Nanobody mutations against the GXT repeat-containing collagen-like protein of Candidatus Nanohalobium constans

The nanobody covers a surface made mostly of beta strands, with a helical segment at one edge, where hydrophobic side chains lie among charged ones. The target is the GXT repeat-containing collagen-like protein of Candidatus Nanohalobium constans, possibly just one domain of it.

Target sequence: MKRAGNTKLVKKTSDESLSSQTILQDDNELKLSIGSEELWNFEIRVFVDCPSDGYVKNSFSGPSGSTINWAREGNKWNADSSSTRNVGQGPVGFVLKGRIKNGNSSGTLNYQWSQSTSRNDTFTVKKGSLLIAWKSG

Starting nanobody: EVQLVESGGGLVQAGGSLRLSCVASGITLGLNVLAWYRQPPGNERDWVATIYQRFTFYADSVKGRFTVSRDNAKNTLYLQMNSLEPEDTATYYCWDYDHKIWGQGTLVTVSS

Folding the sequences together gives this model.
């Protein structure tokens, strides 16, 4: 049966900021639980406030044994890439899409981000950013 | 008091179309994340579609056939269902993520 499975989502309720930080960190809220042997499609709508010449580095992490493939919407393909770009001040949005195939360990799918190049400027992932996932089968 | 009330369900032939409505009261739908779910007879509630601002998301089984939309002036969420199949038979519920509330549901029966 090819019926839609469960869906999960989280809407970020608070701004989260970094400065002088190039090491990817899990977002405090943009994460979803993933059970053993599950296959999920996912999409994240990220709203970022940063300088117009600032770039956000992005990735995802999952439970041990998971495989994640993702790309930024609008780019050719960056499957498995941990890099991206961002521009602008104020709420500037971009979309990442992907899928996760989990192994035998339950855990979390996490959106991860940092500055691409270390800057004293504050980068903020804004409240209202949304991570949604839905099962393929 | 916040309420969601679905309507528009009924009996329809396979291949036909139906439009469901979900009217909200006690809140303005604005920036809420809103969704349609369905519960087939004897089964668990399945996700159908989500709308957030101008962004829409669909379960694979309905993509291309169903369209979720909203009308801010009427404070109403819609689900346009085309090319209906017997497997679409279910009670359809609207859901407001921000308030964690469900509507009471509207039954859709698709005859072969």
């Amino acid at each position: 049966m090819k019926r839609a499975g469960n869906t999960k989502l989280v809407k970020k309720t608070s701004d989260e900021s970094l400065s002088s930080q190039t090491i990817l960190q899990d977002d405090n809220e943009l994460k979803l639980s993933i059970g053993s042997e599950e296959l999920w499609n996912f999409e994240i709508r990220v709203f970022v406030d940063c300088p117009s010449d600032g770039y956000v580095k992005n990735s995802f992490s999952g439970p041990s044994g998971s495989t994640i493939n993702w790309a930024r919407e609008g780019n050719k393909w960056n499957a498995d890439s941990s890099s991206t770009r961002n521009v602008g001040q104020g709420p500037v949005g971009f979309v990442l899409k992907g899928r996760i195939k989990n192994g035998n360990s339950s855990g979390t799918l996490n959106y991860q981000w940092s500055q691409s190049t270390s800057r004293n400027d504050t980068f903020t992932v804004k409240k209202g950013s949304l991570l949604i996932a839905w099962k393929s089968g | 008091e916040v309420q969601l009330v679905e309507s528009g369900g009924g009996l329809v032939q396979a291949g036909g179309s139906l439009r469901l409505s979900c009217v909200a009261s006690g809140i303005t739908l604005g920036l809420n994340v809103l969704a349609w779910y369905r519960q087939p007879p004897g089964n668990e509630r399945d996700w159908v579609a989500t709308i957030y601002q101008r962004f829409t998301f669909y379960a694979d089984s309905v993509k291309g056939r169903f369209t979720v939309s909203r009308d801010n002036a009427k404070n109403t969420l819609y689900l346009q269902m085309n090319s209906l199949e017997p497997e679409d038979t279910a009670t359809y519920y609207c859901w407001d993520y921000d308030h964690k509330i469900w509507g009471q549901g509207t039954l859709v029966t698709v005859s072969s």

Numbering is sequential along each chain and follows no antibody scheme. Nothing here is measured: every structure and every effect on binding is computed.

At the start, the binder's CDR2 lies across target E43, R45, L130 and I132, while CDR1 and CDR3 meet target K11 and L9. Framework residues reach target R3, T7 and W134. All mutations are in the binder, and each candidate is made from and compared with the template, meaning the best design so far.

1. F55W, in CDR2, is predicted to bind better. The phenylalanine rests against target R45; tryptophan keeps that contact and also reaches target F47. Its larger ring probably bridges the arginine and the aromatic side chain. This candidate becomes the template.

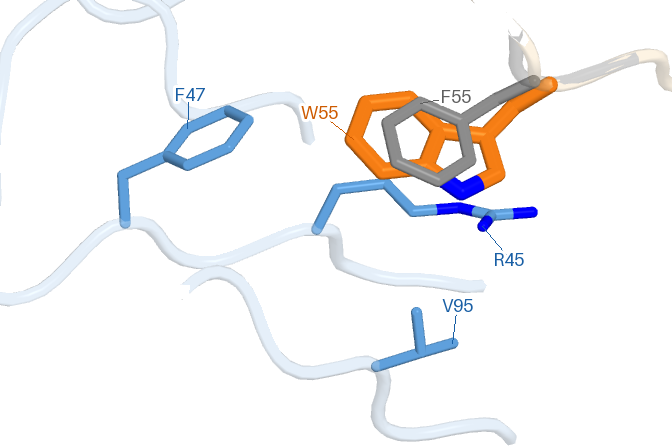
F55W beside target R45, F47 and V95, with the old side chain in gray, the new one in orange and target residues in blue. Dashes in these pictures mark polar contacts in a single prediction; the text counts only contacts that most of the models share.

2. With L31D in CDR1 and F57Y in CDR2, the candidate is predicted to bind better. Y57 keeps the ring's contacts with target E43, I132 and W134 and adds hydrogen bonds to E43 and R45, charged partners that suit a hydroxyl. D31 only grazes target K11, to which the backbone of L31 was hydrogen-bonded. The tyrosine looks the likelier contributor, though this pairing cannot separate them. Both are carried forward.

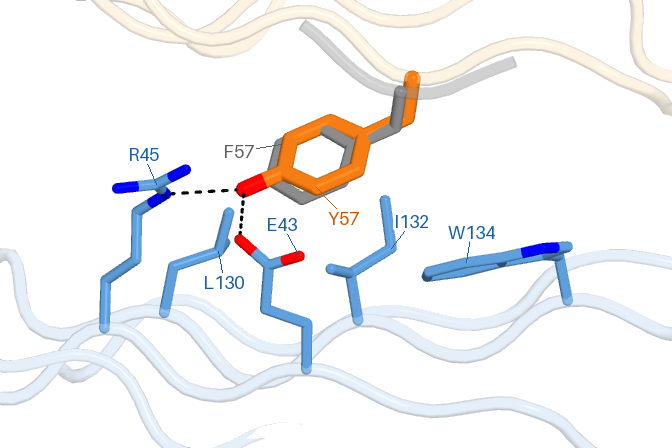
F57Y with target E43, R45, L130, I132 and W134.

3. V33R, in CDR1, is predicted to bind far worse. Valine sits against target L9, whereas the arginine candidate has no reliable modelled position on the target. A long, charged side chain may fit poorly beside that leucine. The template stays.

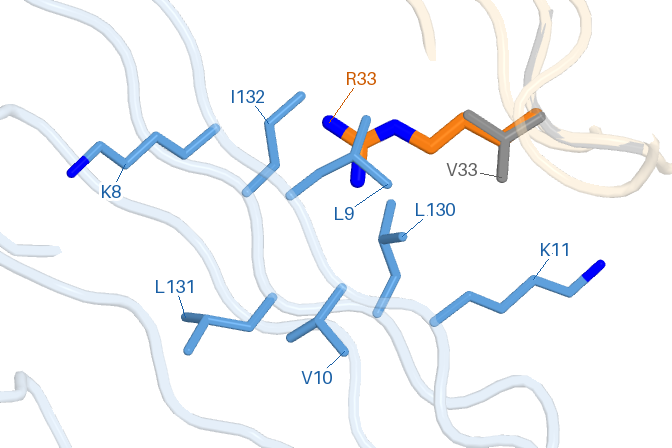
V33R laid onto the earlier design's pose, near target L9, K11, L130 and I132.

4. Combining V33I in CDR1 with W55E in CDR2 gives a candidate predicted to bind far worse. V33 contacts target L9 and W55 covers target R45 and F47, but the new complex is too uncertain to read. Isoleucine may crowd its site, or glutamate may be a poor substitute for a broad ring, even near an arginine. Neither is kept.

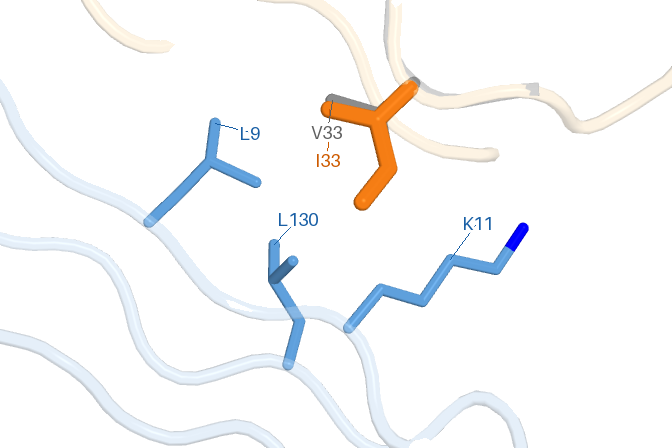
V33I laid onto the earlier design's pose, with target L9, K11 and L130.

5. Y97F and K100I, both in CDR3, are together predicted to bind far worse. Y97 lies against target L9 and K11 and hydrogen-bonds to the K11 backbone; phenylalanine, lacking the hydroxyl, retains only L9. Position 100 has no lasting target contact in either form. The lost bond is a plausible cause, but an indirect effect of K100I remains possible. Both are dropped.

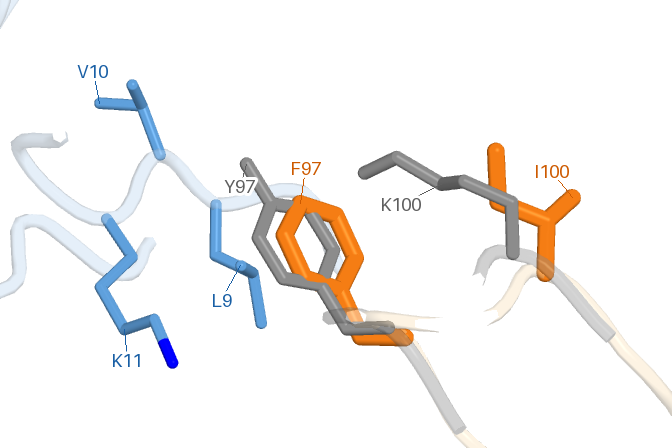
Y97F and K100I, shown with target L9, V10 and K11.

6. Returning to the starting CDR2 residues with W55F and Y57F is predicted to bind far worse. Position 55 loses target F47, and position 57 loses its hydrogen bonds to target E43 and R45 and touches L130 instead of W134. Undoing these interactions probably explains the drop, and the template is unchanged.

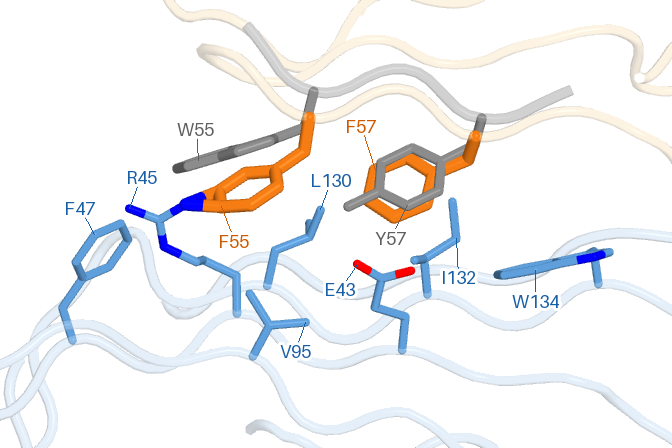
W55F and Y57F among target E43, R45, F47, L130, I132 and W134.

7. The candidate carrying Y52E in CDR2 and Y97I in CDR3 is predicted to bind far worse. In the template, these tyrosines both lean on target K11, with Y52 also contacting L130 and hydrogen-bonding to the G128 backbone. No dependable binding arrangement emerges without them, so the loss cannot be divided between the mutations. Both are set aside.

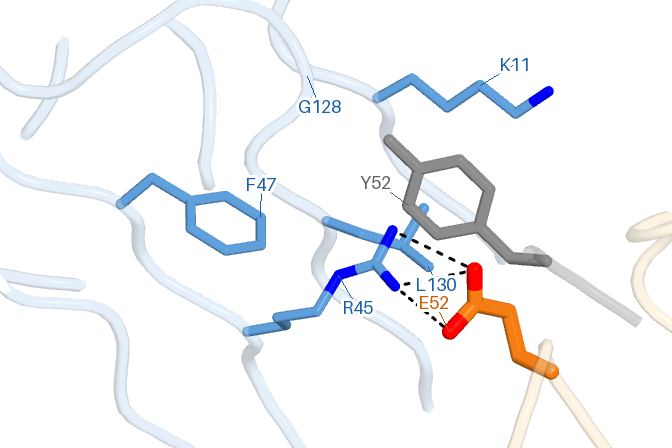
Y52E with target K11, R45, F47, G128 and L130.

8. N32D in CDR1 plus Q53F in CDR2 is predicted to bind better. The glutamine only brushes target F47, while phenylalanine settles against it, and binder Y52 now reaches F47 too. Position 32 makes only marginal contact with target K11 before and after. An aromatic cluster around F47 is a reasonable explanation, although the added negative charge near K11 could also help. This becomes the template.

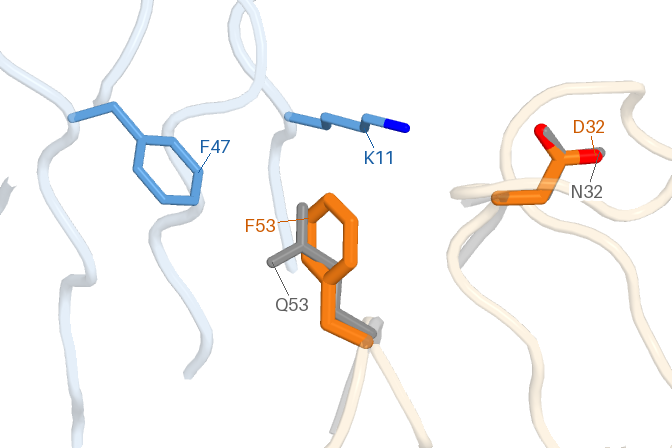
Q53F and N32D with target F47 and K11.

9. Changing CDR3 with Y97N and D98M yields a candidate predicted to bind far worse. N97 scarcely reaches target R3 and L9 and loses the bond to the K11 backbone, while uncharged M98 gives up the salt bridge to K11. Binder D32 forms its own bridge to that lysine, but D31 loses its backbone bond there, and Y52 and F53 leave target F47. The disruption seems to spread beyond CDR3, and neither mutation is retained.

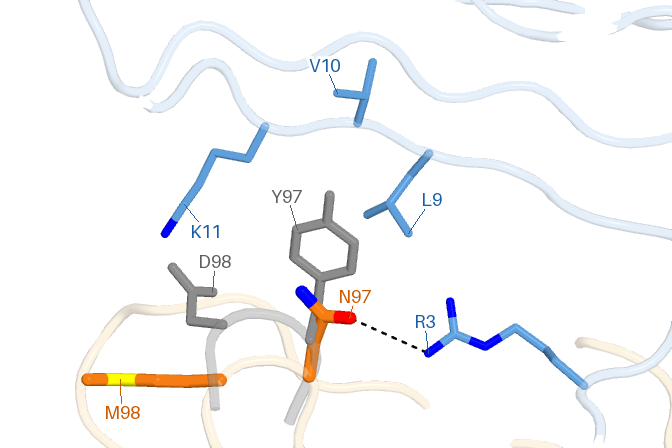
Y97N and D98M near target R3, L9, V10 and K11.

10. F53L with Y57M, both in CDR2, is predicted to bind far worse. Leucine still contacts target F47. Methionine covers target E43, R45, I132 and W134 but lacks the tyrosine's hydrogen bonds, suggesting that filling the space is not enough. Elsewhere, binder Y52 loses F47 and D60 loses its bond to the target G137 backbone, while a few new contacts appear. The template stands.

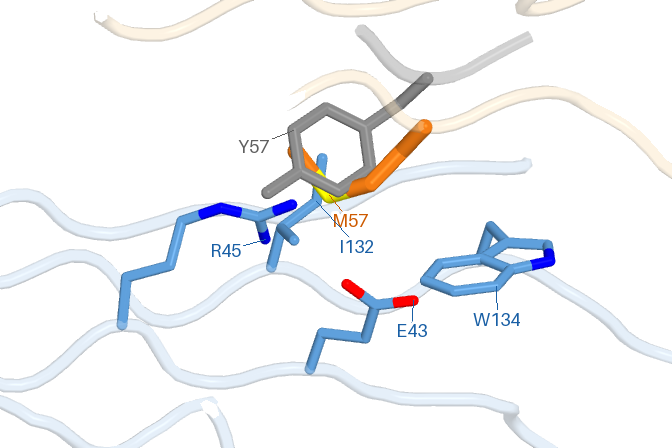
Y57M with target E43, R45, I132 and W134.

11. On its own, Y52P in CDR2 is predicted to bind far worse. The tyrosine spans target K11, F47 and L130 and bonds to the G128 backbone; with proline, the binder's placement is uncertain. Proline cannot offer that reach or bond and may also distort the loop. It is not adopted.

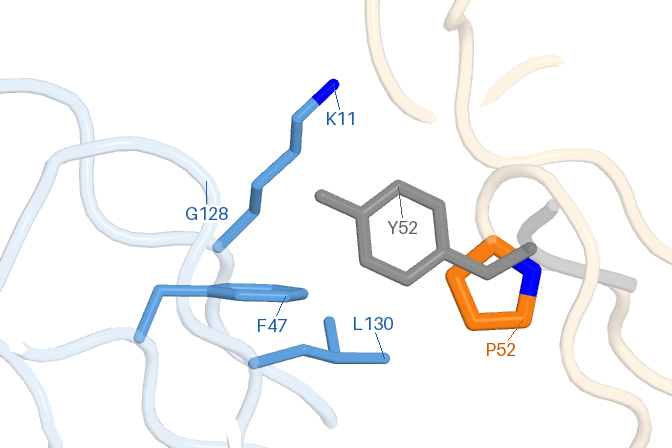
Y52P beside target K11, F47, G128 and L130.

12. Y52F in CDR2 and Y97W in CDR3 make a candidate predicted to bind far worse. F52 preserves the contacts with target K11, F47 and L130 but loses the G128 hydrogen bond. W97 touches only target L9. Both positions stay aromatic, so the missing bonds to the target backbone are a likely cause. The template keeps its tyrosines.

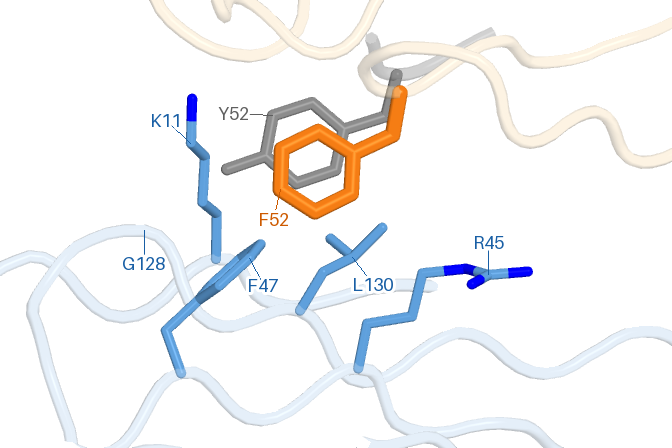
Y52F with target K11, R45, F47, G128 and L130.

13. Y57F alone, in CDR2, is predicted to bind worse. The ring still lies against target E43, R45, I132 and W134, but the hydrogen bonds to E43 and R45 disappear, and binder Y52 slips off target F47. Since only the hydroxyl is removed, this supports its role in candidates 2 and 6. Y57 stays.

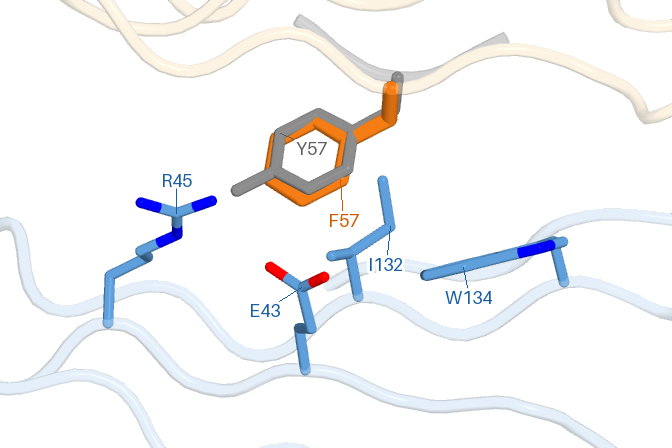
Y57F against target E43, R45, I132 and W134.

14. When T50V in CDR2 accompanies Y97W in CDR3, the candidate is predicted to bind worse. Valine contacts target I132 just as threonine does. Tryptophan here covers target L9, V10 and K11, yet again lacks the bond to the K11 backbone. Binder D46 gains a hydrogen bond to target N6, while Y52 loses F47. The wider coverage apparently does not compensate, though T50V may share the cost. Neither is carried forward.

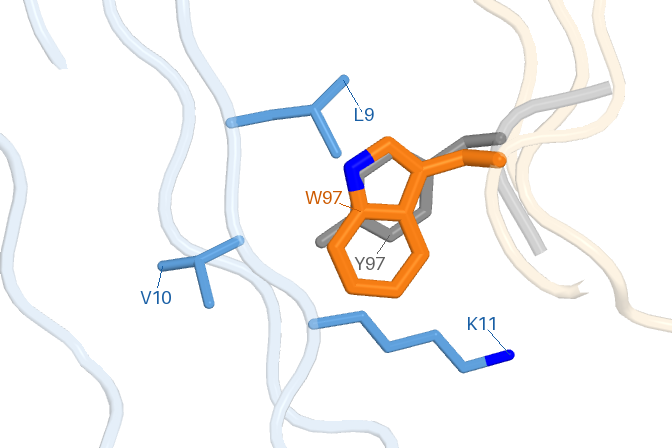
Y97W with target L9, V10 and K11.

15. Y97A, in CDR3, is predicted to bind worse. Alanine keeps none of the tyrosine's contacts with target L9 and K11. Binder F53 and W55 pick up target P91 as Y52 loses F47, hinting at a shifted fit. Removing the whole ring costs less than Y97F with K100I does on an earlier template, a difference the contacts do not explain. The template is retained.

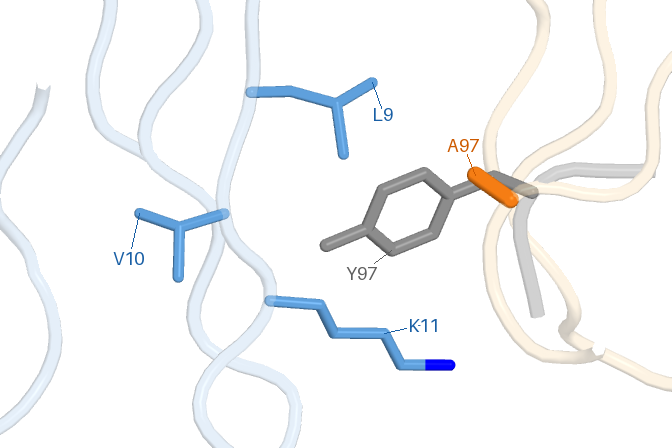
Y97A beside target L9, V10 and K11.

The best design overall is candidate 8, carrying L31D, N32D, Q53F, F55W and F57Y. It is predicted to bind far better than the starting nanobody, with a confidently modelled interface.

Final nanobody: EVQLVESGGGLVQAGGSLRLSCVASGITLGDDVLAWYRQPPGNERDWVATIYFRWTYYADSVKGRFTVSRDNAKNTLYLQMNSLEPEDTATYYCWDYDHKIWGQGTLVTVSS

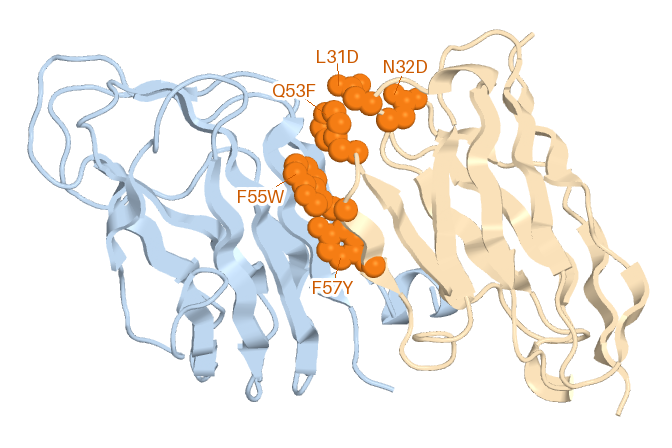
The whole final complex, with the target in pale blue, the binder in pale orange and side chains that differ from the start as orange spheres.

On this target, the predictions favor aromatic side chains, with hydroxyls wherever a polar partner is within reach. Binder Y57 suits target E43 and R45 beside the hydrophobic I132 and W134. Y52 and Y97 combine ring contacts around target K11 with hydrogen bonds to the backbone of G128 and K11, respectively. Target F47 appears to want large rings, supplied by W55 and, less certainly, F53. Binder D98 provides an acidic partner for K11, while T50 and framework Y37, W47 and D60 complete the interface. The individual value of these supporting residues, and of D31 and D32, is not established.

The predictions argue against replacing the tyrosines at 52, 57 and 97, even with other aromatics, though several of those changes appear only in pairs. They also disfavor shrinking W55 and placing arginine at 33, where a compact valine against target L9 remains the safer choice.